# A nanobody against a Cytophagales nucleotidyltransferase domain

A leucine on a target helix, met by four binder residues at once, was the landmark of this site on a nucleotidyltransferase domain-containing protein from Cytophagales. All structures and effects here were computed from models of the interface, not measured.

Target: METTYQPKALSPDQLQALSQEVKQALTELYGERLAQVVLYGSYARGDFRAESDIDYMVILNDTEVKSANEIRYMIDAVYDLSEKHTTLISVKPTSLKKYLQSDLFLYQDVRREGKVV

Starting nanobody: EVQLVESGGGLVQPGGSLTLSCAASGSTSGIFTMAWYRQAPGKKRELVAGILDSGFKGYADSVKGRFTISRDNAKNSVYLQMNSLRAEDTAVYYCAVLQLGTGKDFHWGQGTLVTVSS

In silico complex, binder last:
């Protein structure tokens, strides 16, 4: 019989702690470019499972945001927090304009169900 | 439920200025974003400007430099200063709020008509 590590969902207190650390790390990295961090997905809705990612939208004050560049810029900080909290963190950088204007289902869902960190 | 009351629309000549105001009342807890959208006849509603509770602002390219959005969090109010108005700015302007914890996208006002005509 083999014991296999099983991921566990974060408690409300653990989610709060992680979210504050994500906000702090991104604030240090981005400074005035960071408009807001928004929790979305299953943790914002409350229907998360043990294997669920913790999803954050990273709203930047730039006119245009190139996602791949911003993910590359923040990935070390995100990875360190994922390791520290034993969870998967998924990030979605975007501009404030796109967050407000986009009709894509992702953005509609974030506006409906997102929670500010 | 939140209630939105817009004011300040009217008829103005090209190059003129108007200030739109919108006050939110009722269930105002958790207002994160306040915004102005507009809809010209036969066109889709489009973002004009938005402002977060933190004060960060975003503008549509067509109005940047001419329009300024601001908010007063104590009064749950949002304002749109419109300068250098053009004929293409003619539209019904809608106040909108995004309110956390409701499970809904933007809540919309009734709209106020802005007409820019010689």
């Amino acid at each position: 019989m083999e014991t296999t590590y099983q991921p566990k969902a974060l408690s409300p207190d653990q989610l709060q702690a992680l979210s504050q650390e994500v906000k702090q790390a991104l604030t240090e990295l981005y400074g005035e470019r960071l408009a807001q961090v928004v929790l979305y997905g299953s943790y914002a809705r409350g229907d998360f499972r043990a294997e669920s990612d913790i999803d954050y939208m990273v709203i930047l004050n730039d006119t245009e945001v190139k996602s791949a560049n911003e993910i590359r810029y923040m990935i070390d900080a995100v990875y360190d927090l994922s390791e520290k909290h034993t969870t998967l963190i998924s990030v979605k950088p975007t501009s404030l304009k796109k967050y407000l204007q986009s009709d894509l289902f992702l953005y509609q869902d974030v506006r409906r169900e997102g929670k500010v960190v | 439920e939140v209630q939105l009351v817009e004011s300040g629309g009217g008829l103005v000549q090209p190059g003129g200025s108007l200030t739109l105001s919108c006050a939110a009342s009722g269930s105002t807890s958790g207002i994160f974003t306040m915004a102005w959208y507009r809809q010209a006849p036969g066109k889709k509603r489009e973002l004009v400007a938005g402002i977060l509770d933190s004060g960060f602002k975003g503008y549509a390219d067509s109005v940047k430099g001419r329009f300024t959005i601001s908010r007063d969090n104590a009064k749950n109010s949002v304002y749109l200063q419109m300068n250098s108005l053009r004929a293409e700015d003619t539209a019904v302007y809608y106040c909108a709020v995004l309110q956390l914890g409701t499970g809904k996208d933007f809540h919309w006002g009734q709209g106020t008509l802005v007409t820019v005509s010689s």

Numbering is sequential along each chain and follows no antibody scheme. That leucine, target L100, lay against binder T33, L47 and F106, while binder Y37 hydrogen-bonded to its backbone. The site continued across another helix and neighbouring strands and loops. Each variant was compared with the reference, the best design up to that point.

## 1. G103→S

G103→S in CDR3 scored below the reference. Glycine had only grazed target R112, whereas serine formed a main-chain hydrogen bond with it. Binder L100 also reached target G114, but binder L98 and D105 lost their packing against target Y99 and R111, respectively, which may have outweighed the gains.

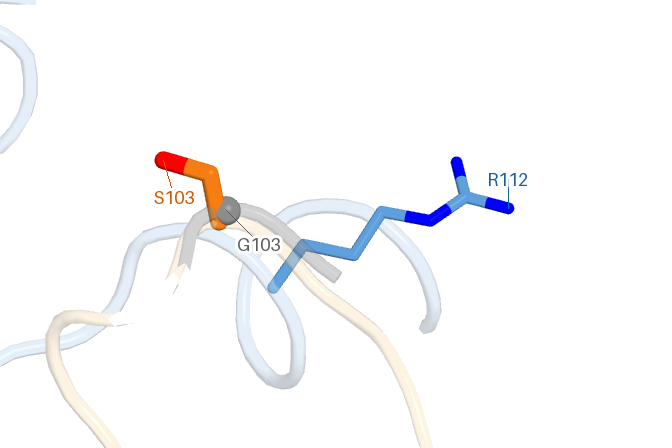
G103→S beside target R112, with the old residue gray, the new one orange and the target blue. Dashes in these pictures mark polar contacts in a single prediction; a bond that most other predictions lack is treated as absent in the text.

## 2. K57→M

K57→M in CDR2 left the ranking about level. Both side chains merely brushed target N61 and L96, suggesting that the charge contributed little. Binder L98 again came away from target Y99, here without evident cost.

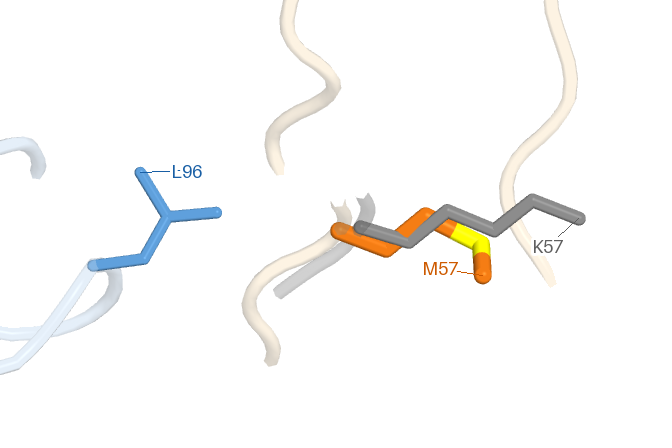
K57→M near target L96.

## 3. D105→A

D105→A in CDR3 brought a large predicted loss. Aspartate had lain against target R111 and formed a salt bridge with it. Alanine cannot pair with that positive charge, a plausible cause, although the variant could not be placed reliably on the target.

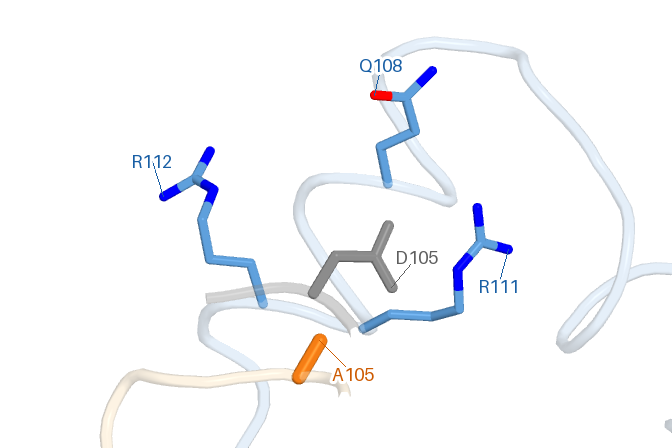
D105→A with target Q108, R111 and R112.

## 4. G58→A

G58→A in CDR2 ranked better and became the reference. Glycine had scarcely reached target L96, while alanine rested against both L96 and K97. Its methyl group probably filled a small gap beside the helix.

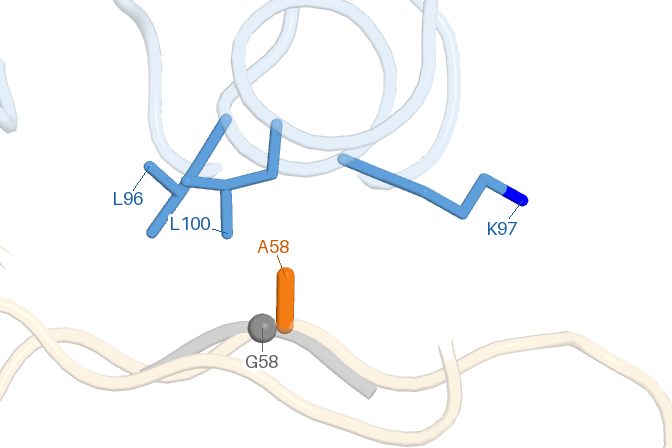
G58→A with target L96, K97 and L100.

## 5. S54→N

The predicted effect of S54→N in CDR2 was positive, and the change was kept. Serine had made slight contact with target A35, and the longer asparagine hydrogen-bonded to that strand residue's backbone. Binder F56 also gained packing against target L34, so both contacts may have helped.

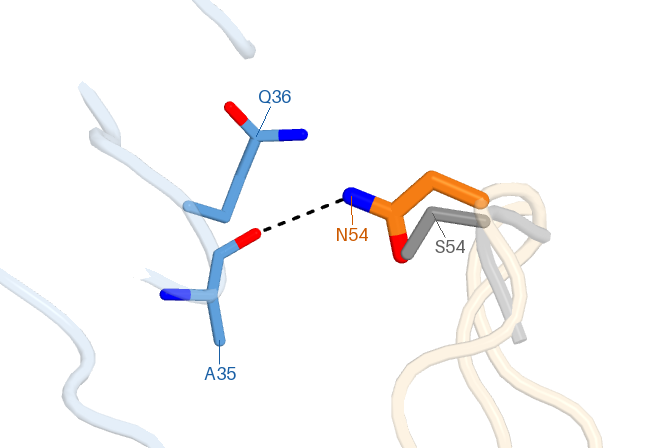
S54→N beside target A35 and Q36.

## 6. G103→Q

G103→Q scored about the same as the reference. Glutamine skimmed target R112, as glycine had, along with E113. Since this larger residue was tolerated, simple crowding seemed an unlikely explanation for the serine result.

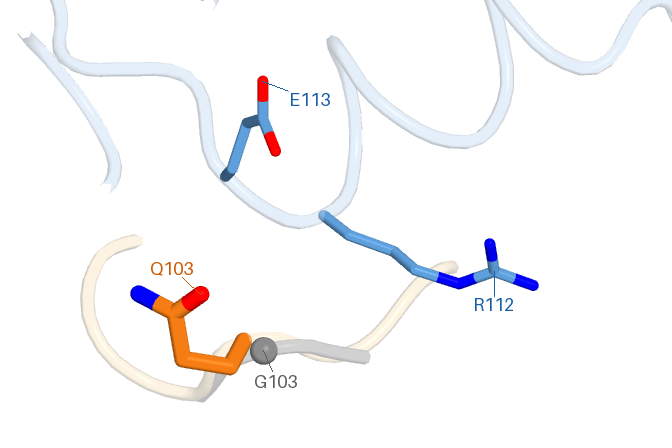
G103→Q near target R112 and E113.

## 7. L100→M

In the binder's CDR3, L100→M had a neutral predicted effect. Methionine preserved leucine's packing against target V116 and added G114. Either hydrophobic side chain apparently served, and the extra contact earned nothing appreciable.

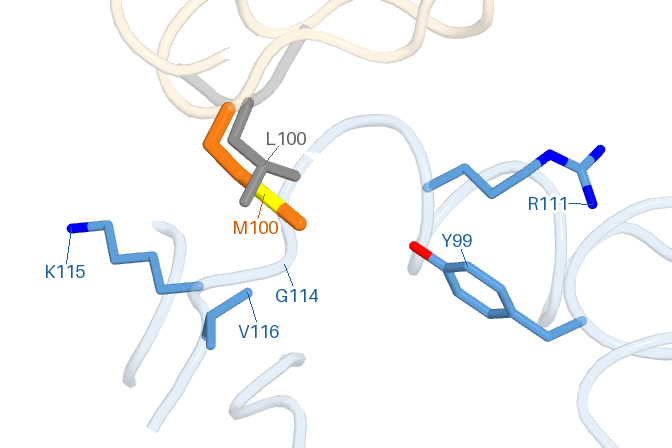
Binder L100→M with target Y99, R111, G114, K115 and V116.

## 8. Y59→G

Y59→G in CDR2 ranked alongside the reference. Tyrosine and glycine each had only glancing contact with target K97, so the ring appeared to do little at the interface.

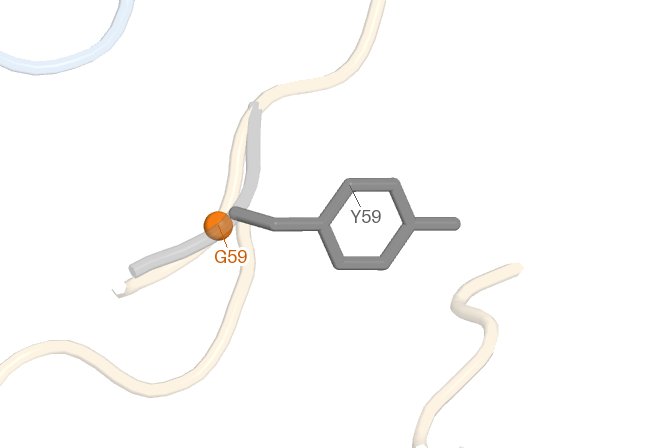
Y59→G, with no target residue close enough to draw.

## 9. F56→Y

F56→Y in CDR2 was predicted to strengthen binding and was carried forward. Tyrosine retained phenylalanine's packing against target L34, A35 and N61, extended it to E32, and hydrogen-bonded to the backbones of E32 and L34. The hydroxyl likely satisfied exposed main-chain groups while the ring kept its seat.

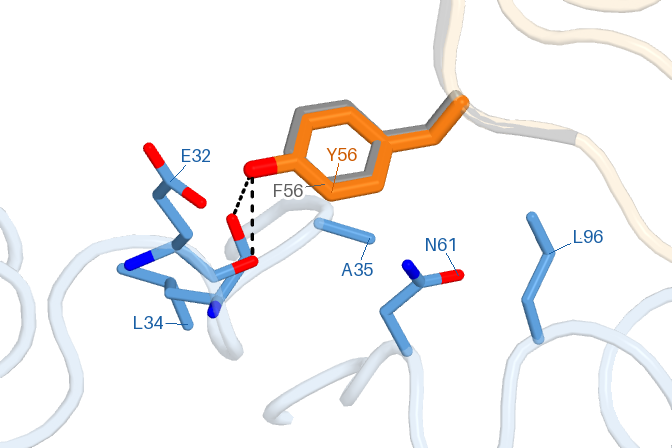
F56→Y among target E32, L34, A35, N61 and L96.

## 10. Y59→E

Y59→E produced neither a predicted gain nor a loss. Like tyrosine, glutamate stayed at the fringe of target K97, and the opposite charges formed no salt bridge.

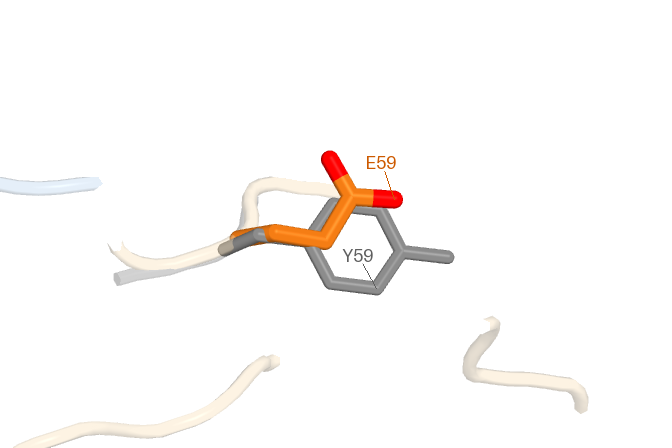
Y59→E, with no target residue within drawing distance.

## 11. K104→E

With K104→E in CDR3, the ranking held steady. An acid might seem a better neighbour for target R111 and R112, but neither lysine nor glutamate engaged them closely.

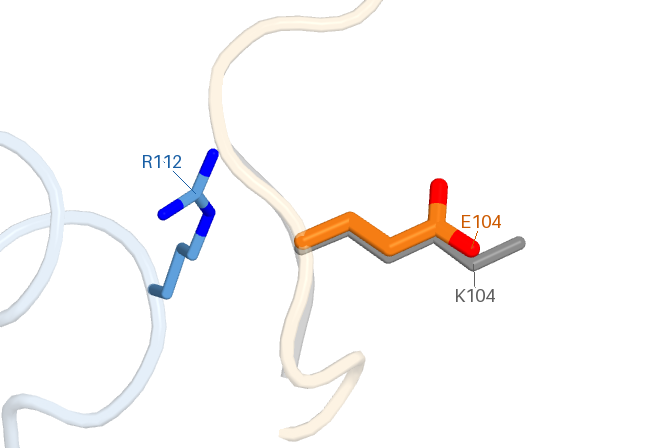
K104→E near target R112.

## 12. T33→A

T33→A in CDR1 scored above the reference and replaced it. Threonine had pressed against target L100, which alanine hardly touched. Meanwhile binder F106 regained its packing on that leucine, a starting contact that had lapsed along the way. The smaller side chain may have let the leucine settle against the ring.

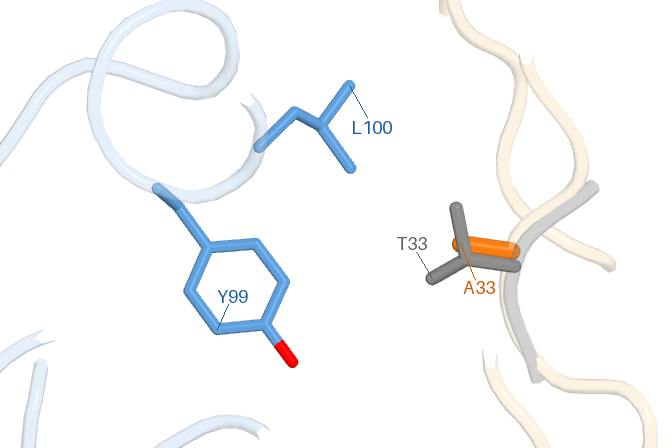
T33→A beside target Y99 and L100.

## 13. L52→W

L52→W in CDR2 ranked far worse. Leucine had sat against target L96, and the tryptophan variant gave no trustworthy binding geometry. The indole was probably too bulky for the space.

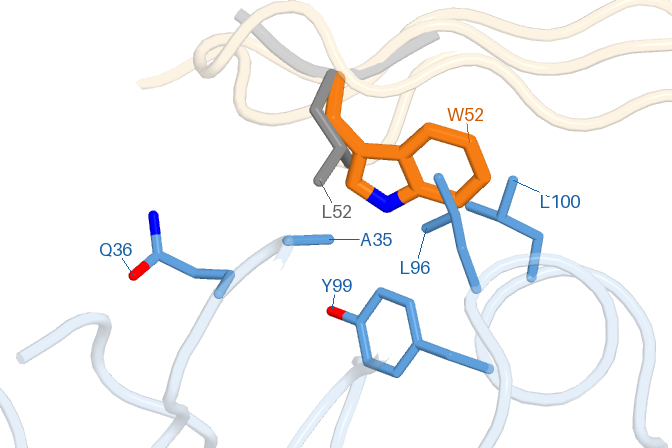
L52→W laid onto the reference's pose, with target A35, Q36, L96, Y99 and L100.

## 14. K104→E

Repeated on the reference carrying A33, K104→E again made no appreciable difference. Both residues remained marginal to target R111 and R112, consistent with charge mattering little here.

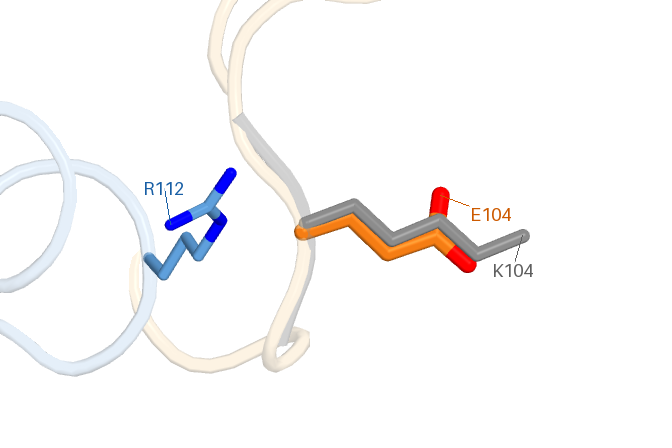
K104→E shown with target R112.

## 15. G50→M

The predicted effect of G50→M in CDR2 was strongly negative. Glycine had been in light contact with target L100, and no reliable complex emerged with methionine. The lack of a side chain may have been what left room for the target leucine.

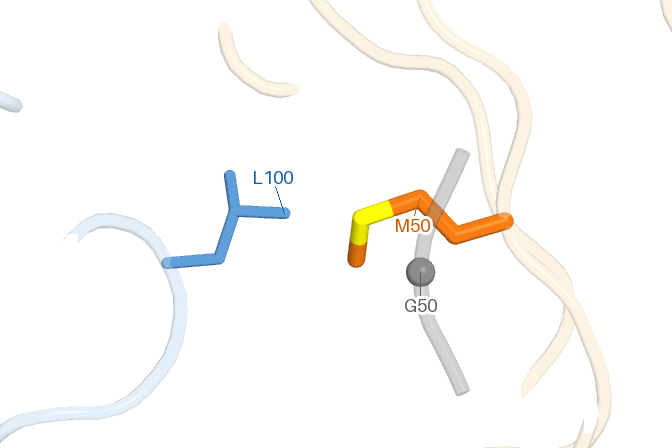
G50→M beside target L100.

## 16. N54→L

N54→L was predicted to weaken binding. Leucine gave up asparagine's hydrogen bond to the target A35 backbone and only grazed Q36, while binder Y56 lost its bond to target E32. Together with the serine comparison, this suggested that the position needed both polarity and reach.

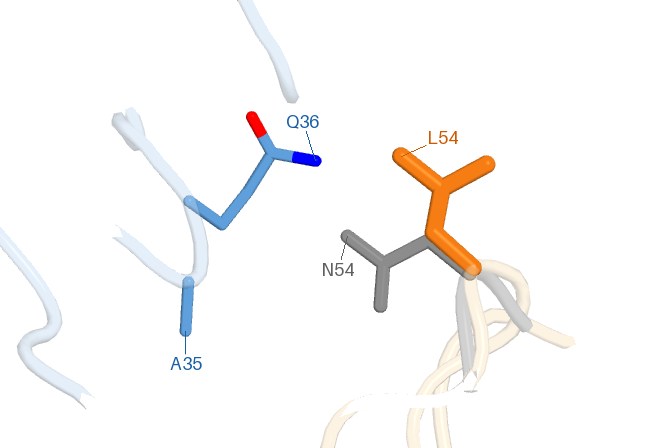
N54→L beside target A35 and Q36.

## 17. D105→P

D105→P scored far below the reference. Proline packed against target R111 and R112, and binder L100 gained contacts with target R111 and G114, but the salt bridge vanished and binder F106 left target L100. Proline may have distorted the loop, though the similar result with alanine pointed to the missing carboxylate.

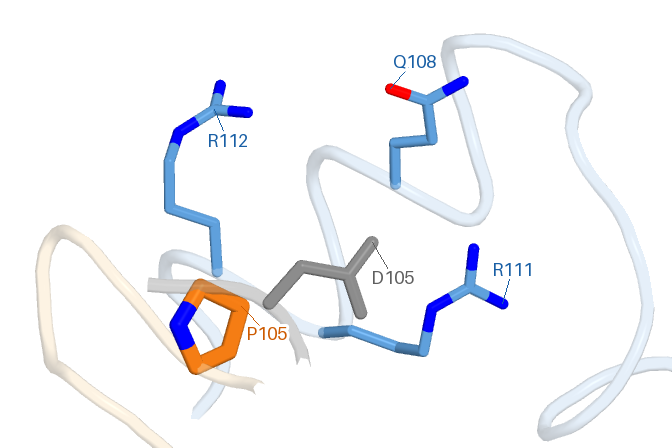
D105→P with target Q108, R111 and R112.

## The resulting design and the target's preferences

The best design carried T33→A/S54→N/F56→Y/G58→A. It ranked far better than the start, and its interface was predicted with confidence.

Final nanobody: EVQLVESGGGLVQPGGSLTLSCAASGSTSGIFAMAWYRQAPGKKRELVAGILDNGYKAYADSVKGRFTISRDNAKNSVYLQMNSLRAEDTAVYYCAVLQLGTGKDFHWGQGTLVTVSS

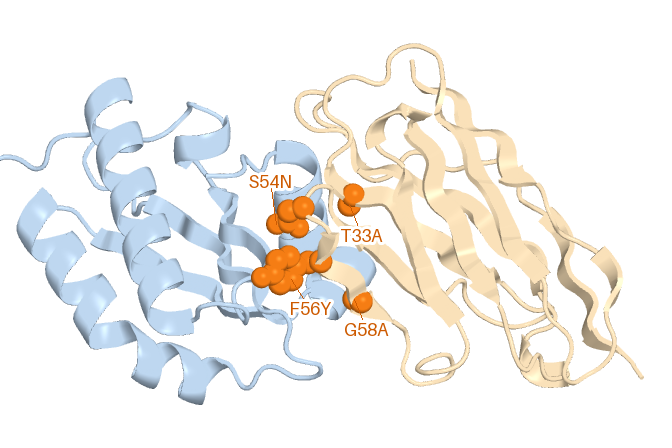
The final complex, with the target pale blue, the binder pale orange and the changed side chains as orange spheres.

The predictions favored a close hydrophobic fit around target L96 and L100, with alanine at binder positions 33 and 58, glycine at 50 and leucine at 52. Along the backbone from target E32 to A35, they favored polar groups with enough reach to form hydrogen bonds, supplied by binder N54 and Y56. Opposite target R111, they strongly preferred aspartate at binder 105.

Several other contacts were never tested by substitution. Binder F32 lay against target Q36, Y99 and V116, and binder L98 against target Y99 and R111. Binder Y37, L47 and F106 surrounded target L100, binder D61 formed a salt bridge with target K97, and binder K64 hydrogen-bonded to target T63.

Binder positions 57, 59 and 104 tolerated the changes tried, and 100 accepted leucine or methionine. The changes to avoid, according to the predictions, were bulky residues at 50 or 52, a nonpolar residue at 54, serine at 103 and loss of the acid at 105.